Interviewer: What is the target, and where does the antibody sit?

Designer: It is an endonuclease from an unclassified Breznakia, possibly a single domain. The site is a helix and nearby loops. Every structure and binding verdict here comes from computation, not measurement.

Interviewer: The target sequence is: MYYIYMIRCSDDSIYTGITNDIDKRMKEHYYKLKQAAKYTKTRDVVSLDALWTAENRSLASKLEYYLKKLSKQEKEVLIKDPLQLPCEEYEYQKDITLEKCLKKEA

The starting Fv is: VH: QVQLQESGPGLVKPSETLSLTCTVSGGSLKKAFWSWIRQPPGKGLEWIGYIFSSGFILYNPSLRSRVTISVDTSKNQFSLKLSSVTAADTAVYYCAREEHYKGSNSNLLGIWGQGTMVTVSS VL: DIQMTQSPSSLSASVGDRVTITCQASQDIEDVLNWYQQKPGKAPKLLIYDATNLHTGVPSRFSGSGSGTDFTFTISSLQPEDIATYYCQQDYDIPPTFGLGTKVDIK

Predicted starting complex, target first:
């Protein structure tokens, strides 16, 4: 199972990524661990604004690519209504928050 | 059993639009990724784009400015348009259905059409 | 884009020989690599998915191995019907990309 996520940074930017371990990946970004992305090493992570699951890496990479091509405004629209994503291969995860990811033991 | 068949003009003039249709029989367009792939004569394969039946579409960045993929659910067909063609667009064009097994990491091009040759020439 | 480098570009072997084809990715793609067979005038046919798994109905003489960047496709005992071009393909990132192919002939 793979996660596709959009995180909000302190400069109000949105960073898109994929992972097979959302709890670990959120900790890497938030605490700026060695494995964190270059983008999030220089910006504080404020929230997990959207999260979807997909069955495999191939499906996850498709949604990541799609999301990375969206403008900031289009990403904001999708965050407000995540179910408008036009592909049922992706399941929206509304109850997983950054706070919950940071509390879980990896 | 699902079968795919490409159709369209075999000859297209330079600068015009190449237009192909893939007709799906023995199954529905719903809930699958549908692909266009091409192969220039004697050369390798190039992915053109995917469409999911609900309109989720991805294009190869190398072709994005010239390519449109669409679906017509009433005819159980999906289509490719490639604008401003040149001799470099001469190829066999395939449509294919993407599949995946539970637990697989990749998606599979497991069902292909027969292919149709398109020649770009004056 | 992820580049897929196949070796060799062509080979000739006798019936019964072991044939090995390699594929190298320009970055780590885990096991998200497929192998296709294409006979002249025909569409490609999926043989192996996720580097090592035989697709349904594929003879056991075909196998695959590897992960990360280096992958191997093997025909344990070459048969006359195996004359084809073989392609590796990554499905790790968009766009999915293919190797340039390996043409296998009998001689």
């Amino acid at each position: 199972m793979y996660y596709i996520y959009m995180i909000r940074c302190s400069d109000d930017s949105i960073y898109t990524g994929i992972t097979n371990d959302i709890d670990k990946r959120m900790k890497e970004h938030y605490y700026k661990l060695k494995q964190a992305a270059k983008y999030t090493k220089t910006r504080d992570v404020v929230s997990l604004d959207a999260l979807w699951t997909a069955e495999n890496r191939s499906l996850a990479s498709k949604l990541e690519y799609y999301l990375k091509k969206l403008s900031k405004q289009e990403k904001e629209v999708l965050i407000k209504d995540p179910l408008q994503l036009p592909c049922e291969e992706y399941e929206y995860q509304k109850d997983i928050t950054l706070e919950k990811c940071l509390k879980k033991e990896a | 059993q699902v079968q795919l068949q490409e159709s369209g003009p075999g000859l297209v003039k330079p600068s015009e639009t190449l237009s192909l249709t893939c007709t799906v029989s023995g199954g529905s367009l719903k809930k699958a990724f549908w692909s266009w792939i091409r192969q220039p004569p004697g050369k390798g394969l190039e992915w053109i784009g995917y469409i999911f039946s609900s309109g989720f579409i991805l294009y190869n960045p190398s072709l994005r400015s010239r390519v449109t993929i669409s679906v017509d659910t009433s005819k159980n067909q999906f289509s490719l348009k490639l604008s401003s063609v040149t001799a470099a667009d001469t190829a066999v064009y395939y449509c294919a259905r993407e599949e995946h097994y539970k637990g697989s990491n990749s998606n599979l091009l497991g069902i292909w059409g027969q292919g149709t040759m398109v020649t770009v020439s004056s | 884009d992820i580049q897929m480098t196949q070796s060799p570009s062509s080979l000739s072997a006798s019936v019964g020989d072991r044939v090995t084809i390699t594929c190298q990715a320009s970055q780590d793609i885990e096991d998200v690599l497929n192998w296709y067979q294409q006979k002249p005038g025909k569409a490609p046919k999926l043989l192996i998915y996720d580097a090592t798994n035989l697709h349904t109905g594929v003879p056991s003489r075909f196998s695959g191995s590897g992960s990360g960047t280096d992958f191997t496709f093997t025909i344990s005992s070459l048969q006359p019907e195996d004359i084809a071009t073989y392609y590796c393909q990554q499905d790790y990132d968009i766009p999915p990309t293919f190797g340039l192919g390996t043409k296998v002939d009998i001689k």

How are residues named?

Designer: Numbering is sequential along each chain. Antibody residues carry HC or LC, for heavy or light chain; all others are the target's. Each step edits the incumbent, the best design so far.

Interviewer: What does HC Y50R/LC D93G do?

Designer: It scores far below the start, with no reliable pose. Originally, HC Tyr50 rests against Lys62 and LC Asp93 forms a salt bridge with Arg57. Arginine beside lysine may be repelled, but neither edit is isolated.

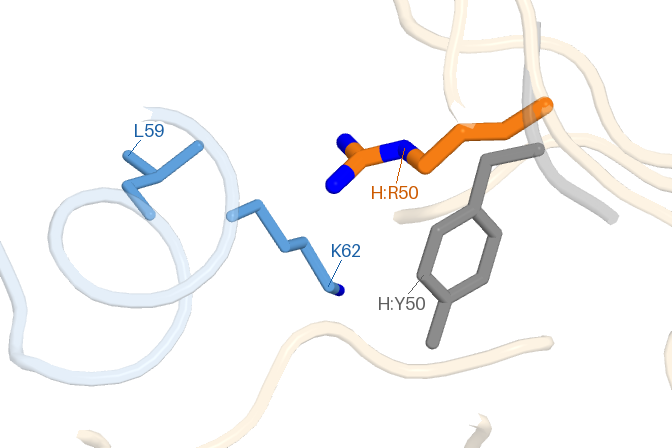
HC Y50R near Leu59 and Lys62, with the old side chain gray, the new orange and target residues blue. Only one of the repeated predictions is pictured each time, with dashes for its possible hydrogen bonds; the text counts only contacts that most of the models share.

Interviewer: And LC D93G/I94F?

Designer: Predicted affinity is about unchanged, so the start stays. LC Gly93 gives up the Arg57 salt bridge, and LC Phe94 keeps Tyr65 but leaves Lys62. The bridge looks dispensable, casting suspicion on HC Y50R in the previous step.

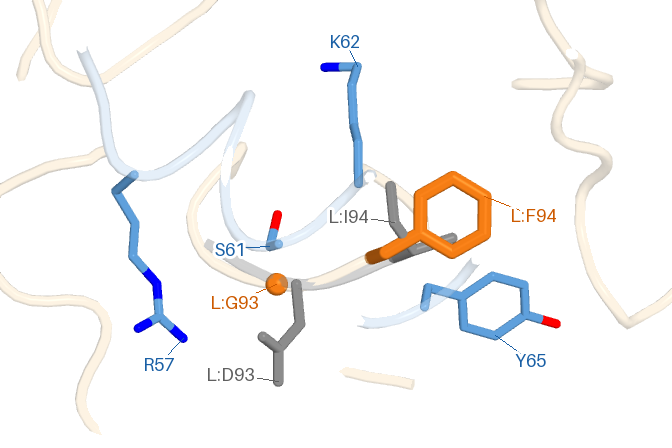
LC D93G/I94F with Arg57, Ser61, Lys62 and Tyr65.

Interviewer: What about HC F56M/LC I94V?

Designer: Computed binding goes up, making this the incumbent. HC Met56 leaves Lys62, keeps Leu63, Tyr66, Pro86, Cys87 and Tyr90, and adds a backbone hydrogen bond with Pro86. Flexible methionine may let the backbones settle together. LC Val94 retains Lys62 and Tyr65 and may also contribute.

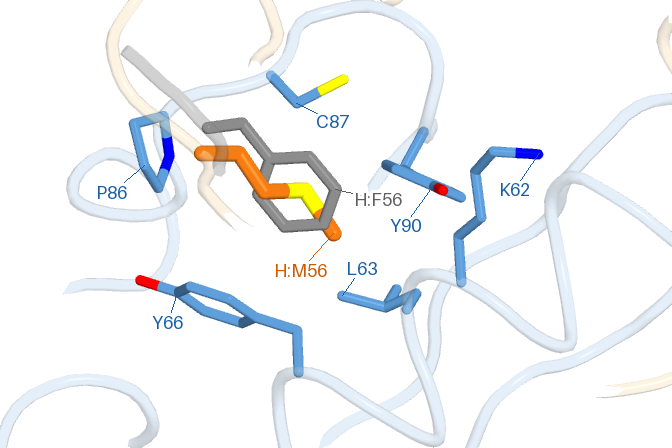
HC F56M with Lys62, Leu63, Tyr66, Pro86, Cys87 and Tyr90.

Interviewer: How does HC S104L/LC V94P fare?

Designer: It scores below the incumbent. HC Leu104 loses serine's backbone hydrogen bond to Asn56, while LC Pro94 adds Ser61 to valine's contacts. Leucine may suit this polar patch poorly, or proline may constrain its loop.

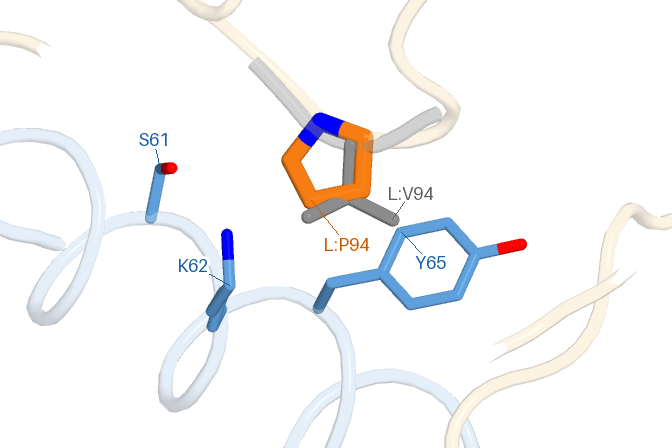
LC V94P with Ser61, Lys62 and Tyr65.

Interviewer: And HC L58I/LC Y92E?

Designer: Predicted affinity is much lower. LC Glu92 gains a salt bridge to Arg57 but loses the backbone bond there, and LC Asp93 loses its own bridge. HC Ile58 keeps leucine's partners, yet neighbouring HC Tyr59 loses its backbone bond to Tyr65. Crowded acids or isoleucine's branching could be responsible.

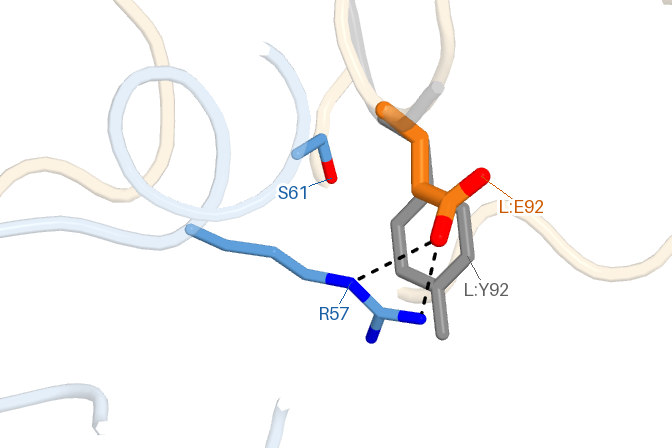
LC Y92E with Arg57 and Ser61.

Interviewer: What comes of HC F33D/Y50R/F52Y/H100L?

Designer: Computed binding goes down sharply, and no dependable pose emerges. In the incumbent, HC Phe33 covers Leu59, Lys62 and Cys87, and HC Tyr50 flanks Lys62. Replacing those rings with charges is plausibly costly, though the edits cannot be separated.

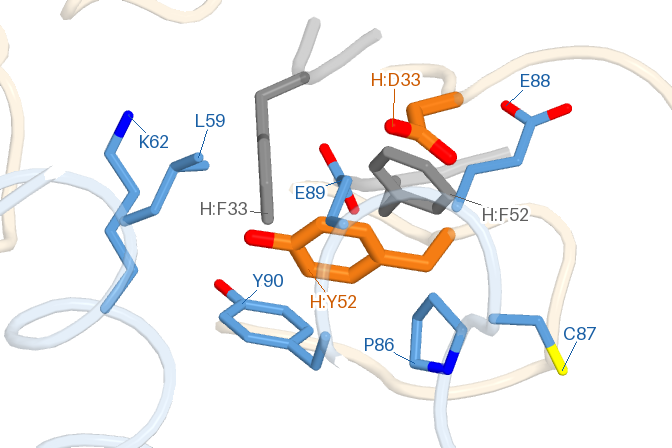
HC F33D/F52Y with Leu59, Lys62 and Pro86 through Tyr90.

Interviewer: What about LC E30S/V32A?

Designer: Predicted affinity is lower. LC Glu30 only grazes Tyr2, whereas LC Val32 leans on Arg57; neither replacement holds a steady contact. Alanine is probably too short to support the arginine. LC Tyr92 also loses its backbone bond to Ser61.

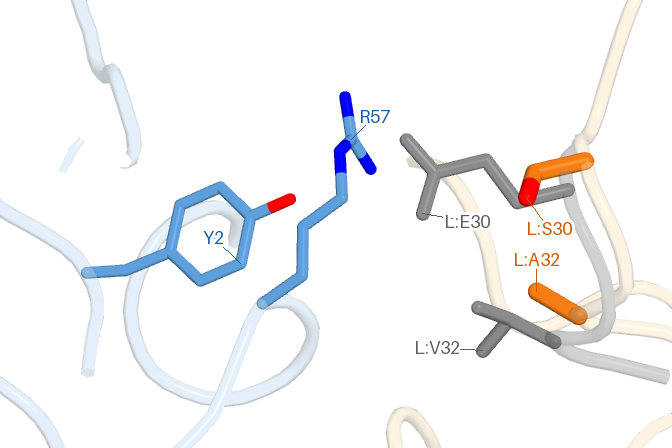
LC E30S/V32A with Tyr2 and Arg57.

Interviewer: And LC Y92W/D93E?

Designer: It scores about level with the incumbent, which stays. LC Trp92 preserves the packing and backbone bond with Arg57, though not the bond to Ser61. LC Glu93 loses the salt bridge, again suggesting that it matters little.

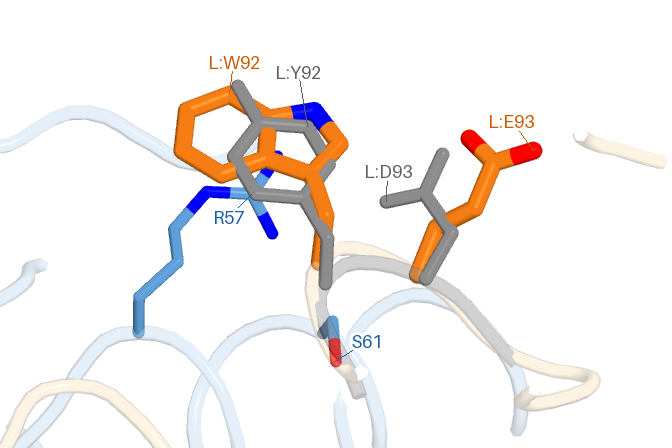
LC Y92W/D93E with Arg57 and Ser61.

Interviewer: What happens with HC N105F/LC E30Y?

Designer: Computed binding goes down steeply, and the pose changes. HC Asn105's backbone bond with Ser58 disappears, and the phenylalanine merely brushes Tyr65, Lys68 and Lys69. LC Tyr30 finds no lasting partner. Asparagine may support the loop shape that meets the helix.

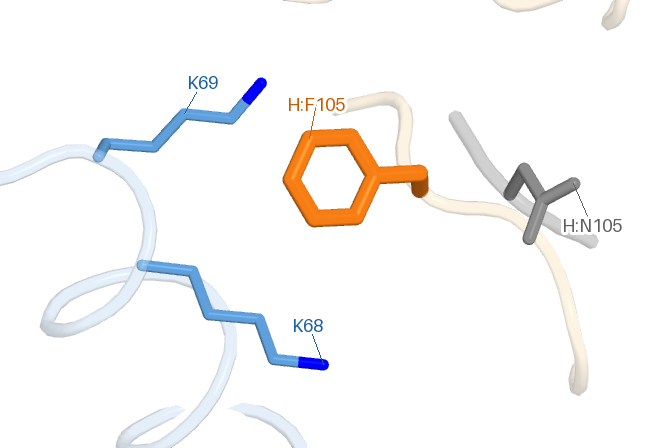
HC N105F with Lys68 and Lys69, the old binder overlaid on the new pose.

Interviewer: How about HC S54N/L58N/N105Q/S106L?

Designer: This scores far below the incumbent. HC Asn54 loses serine's hydrogen bonds to the Pro86 and Cys87 backbone, and HC Gln105 loses the Ser58 bond. HC Asn58 gains bonds to the helix backbone, apparently without compensating. Longer side chains may fit these close approaches badly.

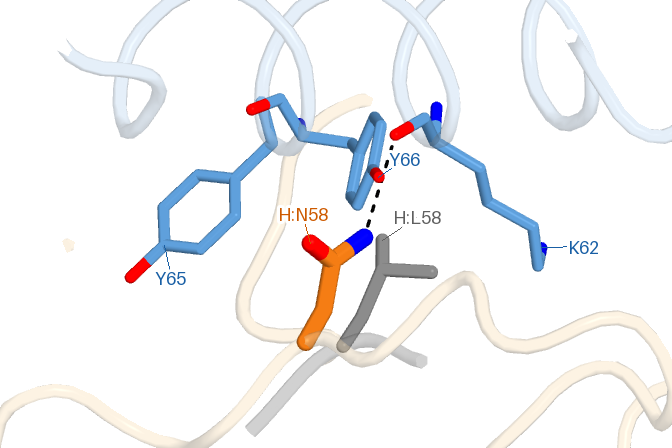
HC L58N with Lys62, Tyr65 and Tyr66.

Interviewer: And HC F52Y/H100K/L109F with LC E30D?

Designer: Predicted affinity is higher, and all these edits pass into the incumbent. HC Tyr52 keeps the ring's packing and adds hydrogen bonds to Glu88 and Glu89. HC Lys100 replaces histidine's hydrogen bond to Glu55 with salt bridges to Glu55 and Glu89. A hydroxyl and a positive charge suit this acidic patch and are the likely contributors, since HC Phe109 and LC Asp30 make no stable target contact.

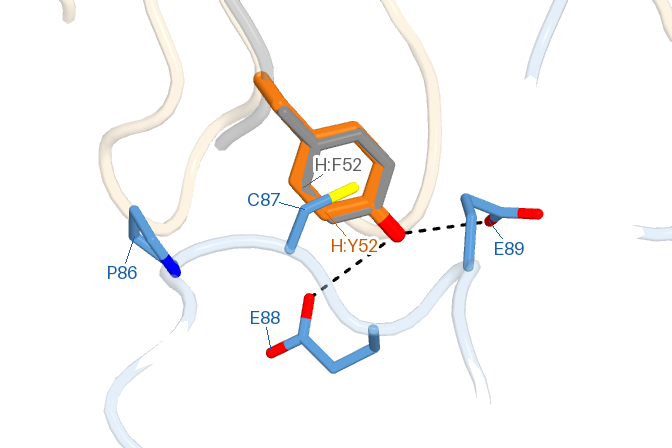
HC F52Y with Pro86, Cys87, Glu88 and Glu89.

Interviewer: What does HC Y52V/K100N/N105Y/N107E do?

Designer: Computed binding goes far down. HC Val52 reaches only Cys87, HC Asn100 forms no salt bridges, and HC Tyr105 and HC Glu107 abandon the asparagines' bonds to Asn56, Arg57 and Ser58. Dismantling so much of the polar network probably explains the drop.

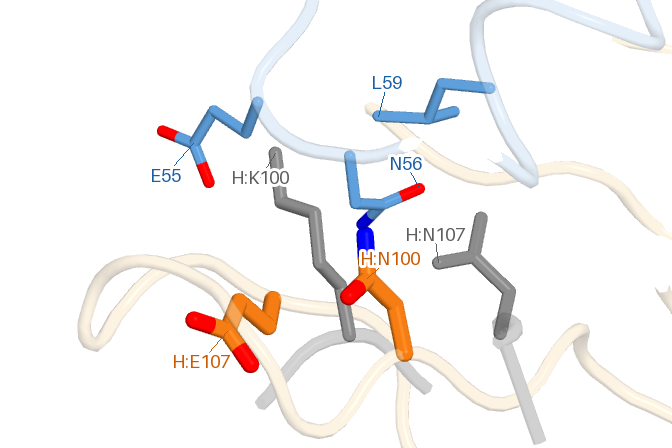
HC K100N/N107E with Glu55, Asn56 and Leu59, the old binder overlaid on the new pose.

Interviewer: And HC F33I/G55L/N105R with LC V94P?

Designer: It scores far below the incumbent. HC Ile33 keeps Lys62 but loses Leu59 and Cys87. HC Leu55 presses against Pro86, perhaps displacing HC Ser54, whose hydrogen bonds vanish. HC Arg105 keeps the backbone bond with Ser58 but not Arg57, and LC Pro94 again adds Ser61. No single cause is established.

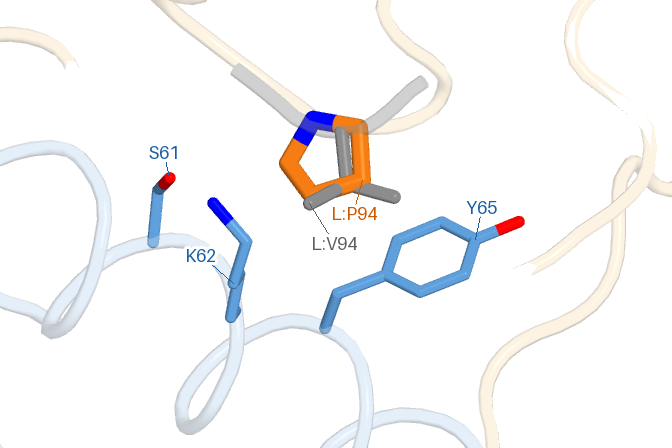
LC V94P with Ser61, Lys62 and Tyr65.

Interviewer: What about HC F33L/L58V?

Designer: Predicted affinity is much lower. HC Leu33 loses Leu59 and Cys87, as isoleucine does, and HC Val58 keeps Tyr65 but loses Lys62 and Tyr66. Both remain hydrophobic, so size and shape seem to matter too.

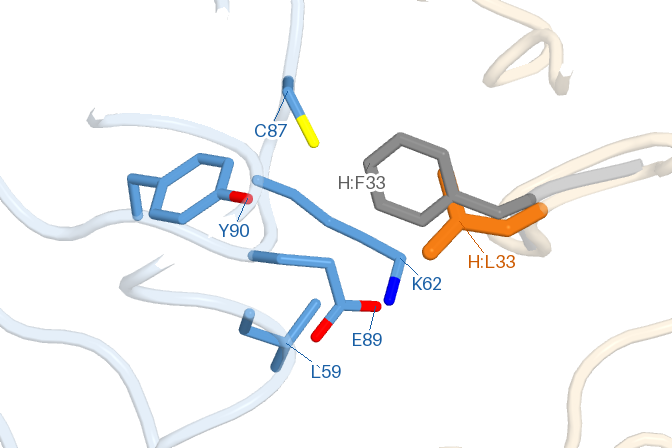
HC F33L with Leu59, Lys62, Cys87, Glu89 and Tyr90.

Interviewer: How does HC S54F/E98W fare?

Designer: Computed binding goes down a long way. HC Phe54 lacks the hydroxyl that bonds to the Pro86 and Cys87 backbone. HC Trp98 lies against Lys62 but cannot form glutamate's salt bridge. LC Asp91 pairs with that lysine instead, seemingly without repaying the losses.

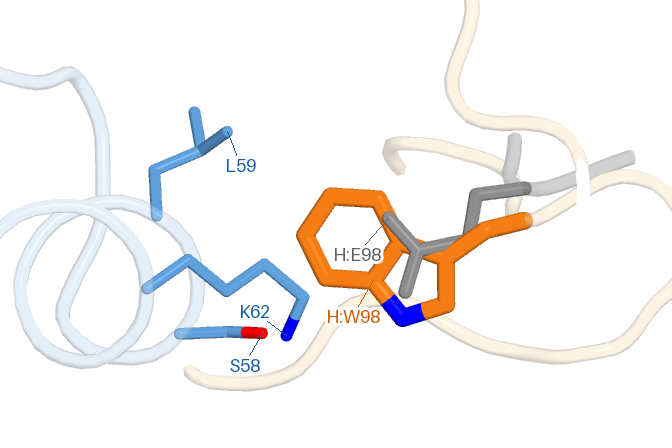
HC E98W with Ser58, Leu59 and Lys62.

Interviewer: Which design is best overall?

Designer: The one carrying HC F52Y/F56M/H100K/L109F and LC E30D/I94V. It scores far above the start, with a confidently predicted interface: VH: QVQLQESGPGLVKPSETLSLTCTVSGGSLKKAFWSWIRQPPGKGLEWIGYIYSSGMILYNPSLRSRVTISVDTSKNQFSLKLSSVTAADTAVYYCAREEKYKGSNSNLFGIWGQGTMVTVSS VL: DIQMTQSPSSLSASVGDRVTITCQASQDIDDVLNWYQQKPGKAPKLLIYDATNLHTGVPSRFSGSGSGTDFTFTISSLQPEDIATYYCQQDYDVPPTFGLGTKVDIK

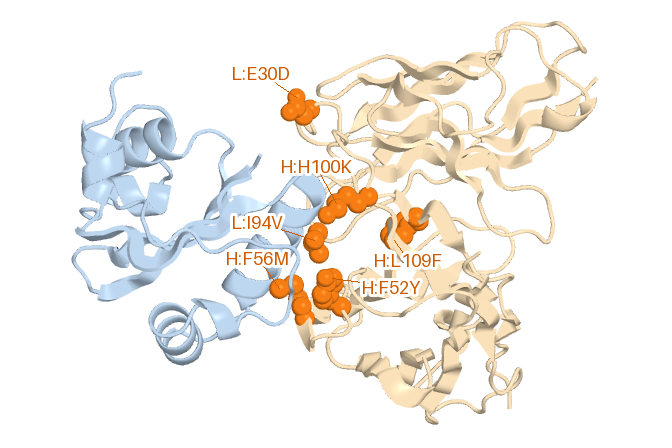
The final complex, target pale blue and binder pale orange, with side chains that differ from the start as orange spheres.

Interviewer: What does this target want from a binder?

Designer: Edits come in groups, so individual preferences are inferred. Around Lys62, the predictions favor aromatic HC Phe33 and HC Tyr50, acidic HC Glu98 and hydrophobic HC Leu58. Beside Pro86, they favor small, polar HC Ser54 and flexible HC Met56. The acidic patch of Glu55, Glu88 and Glu89 suits HC Tyr52's hydroxyl and HC Lys100's charge.

Near the start of the helix, they favor compact, polar HC Ser104, HC Asn105 and HC Asn107, with LC Val32 and an aromatic at LC position 92 against Arg57; a salt bridge there appears optional. They disfavor shrinking the central rings or replacing them with charges, and putting bulky residues where loops make backbone hydrogen bonds.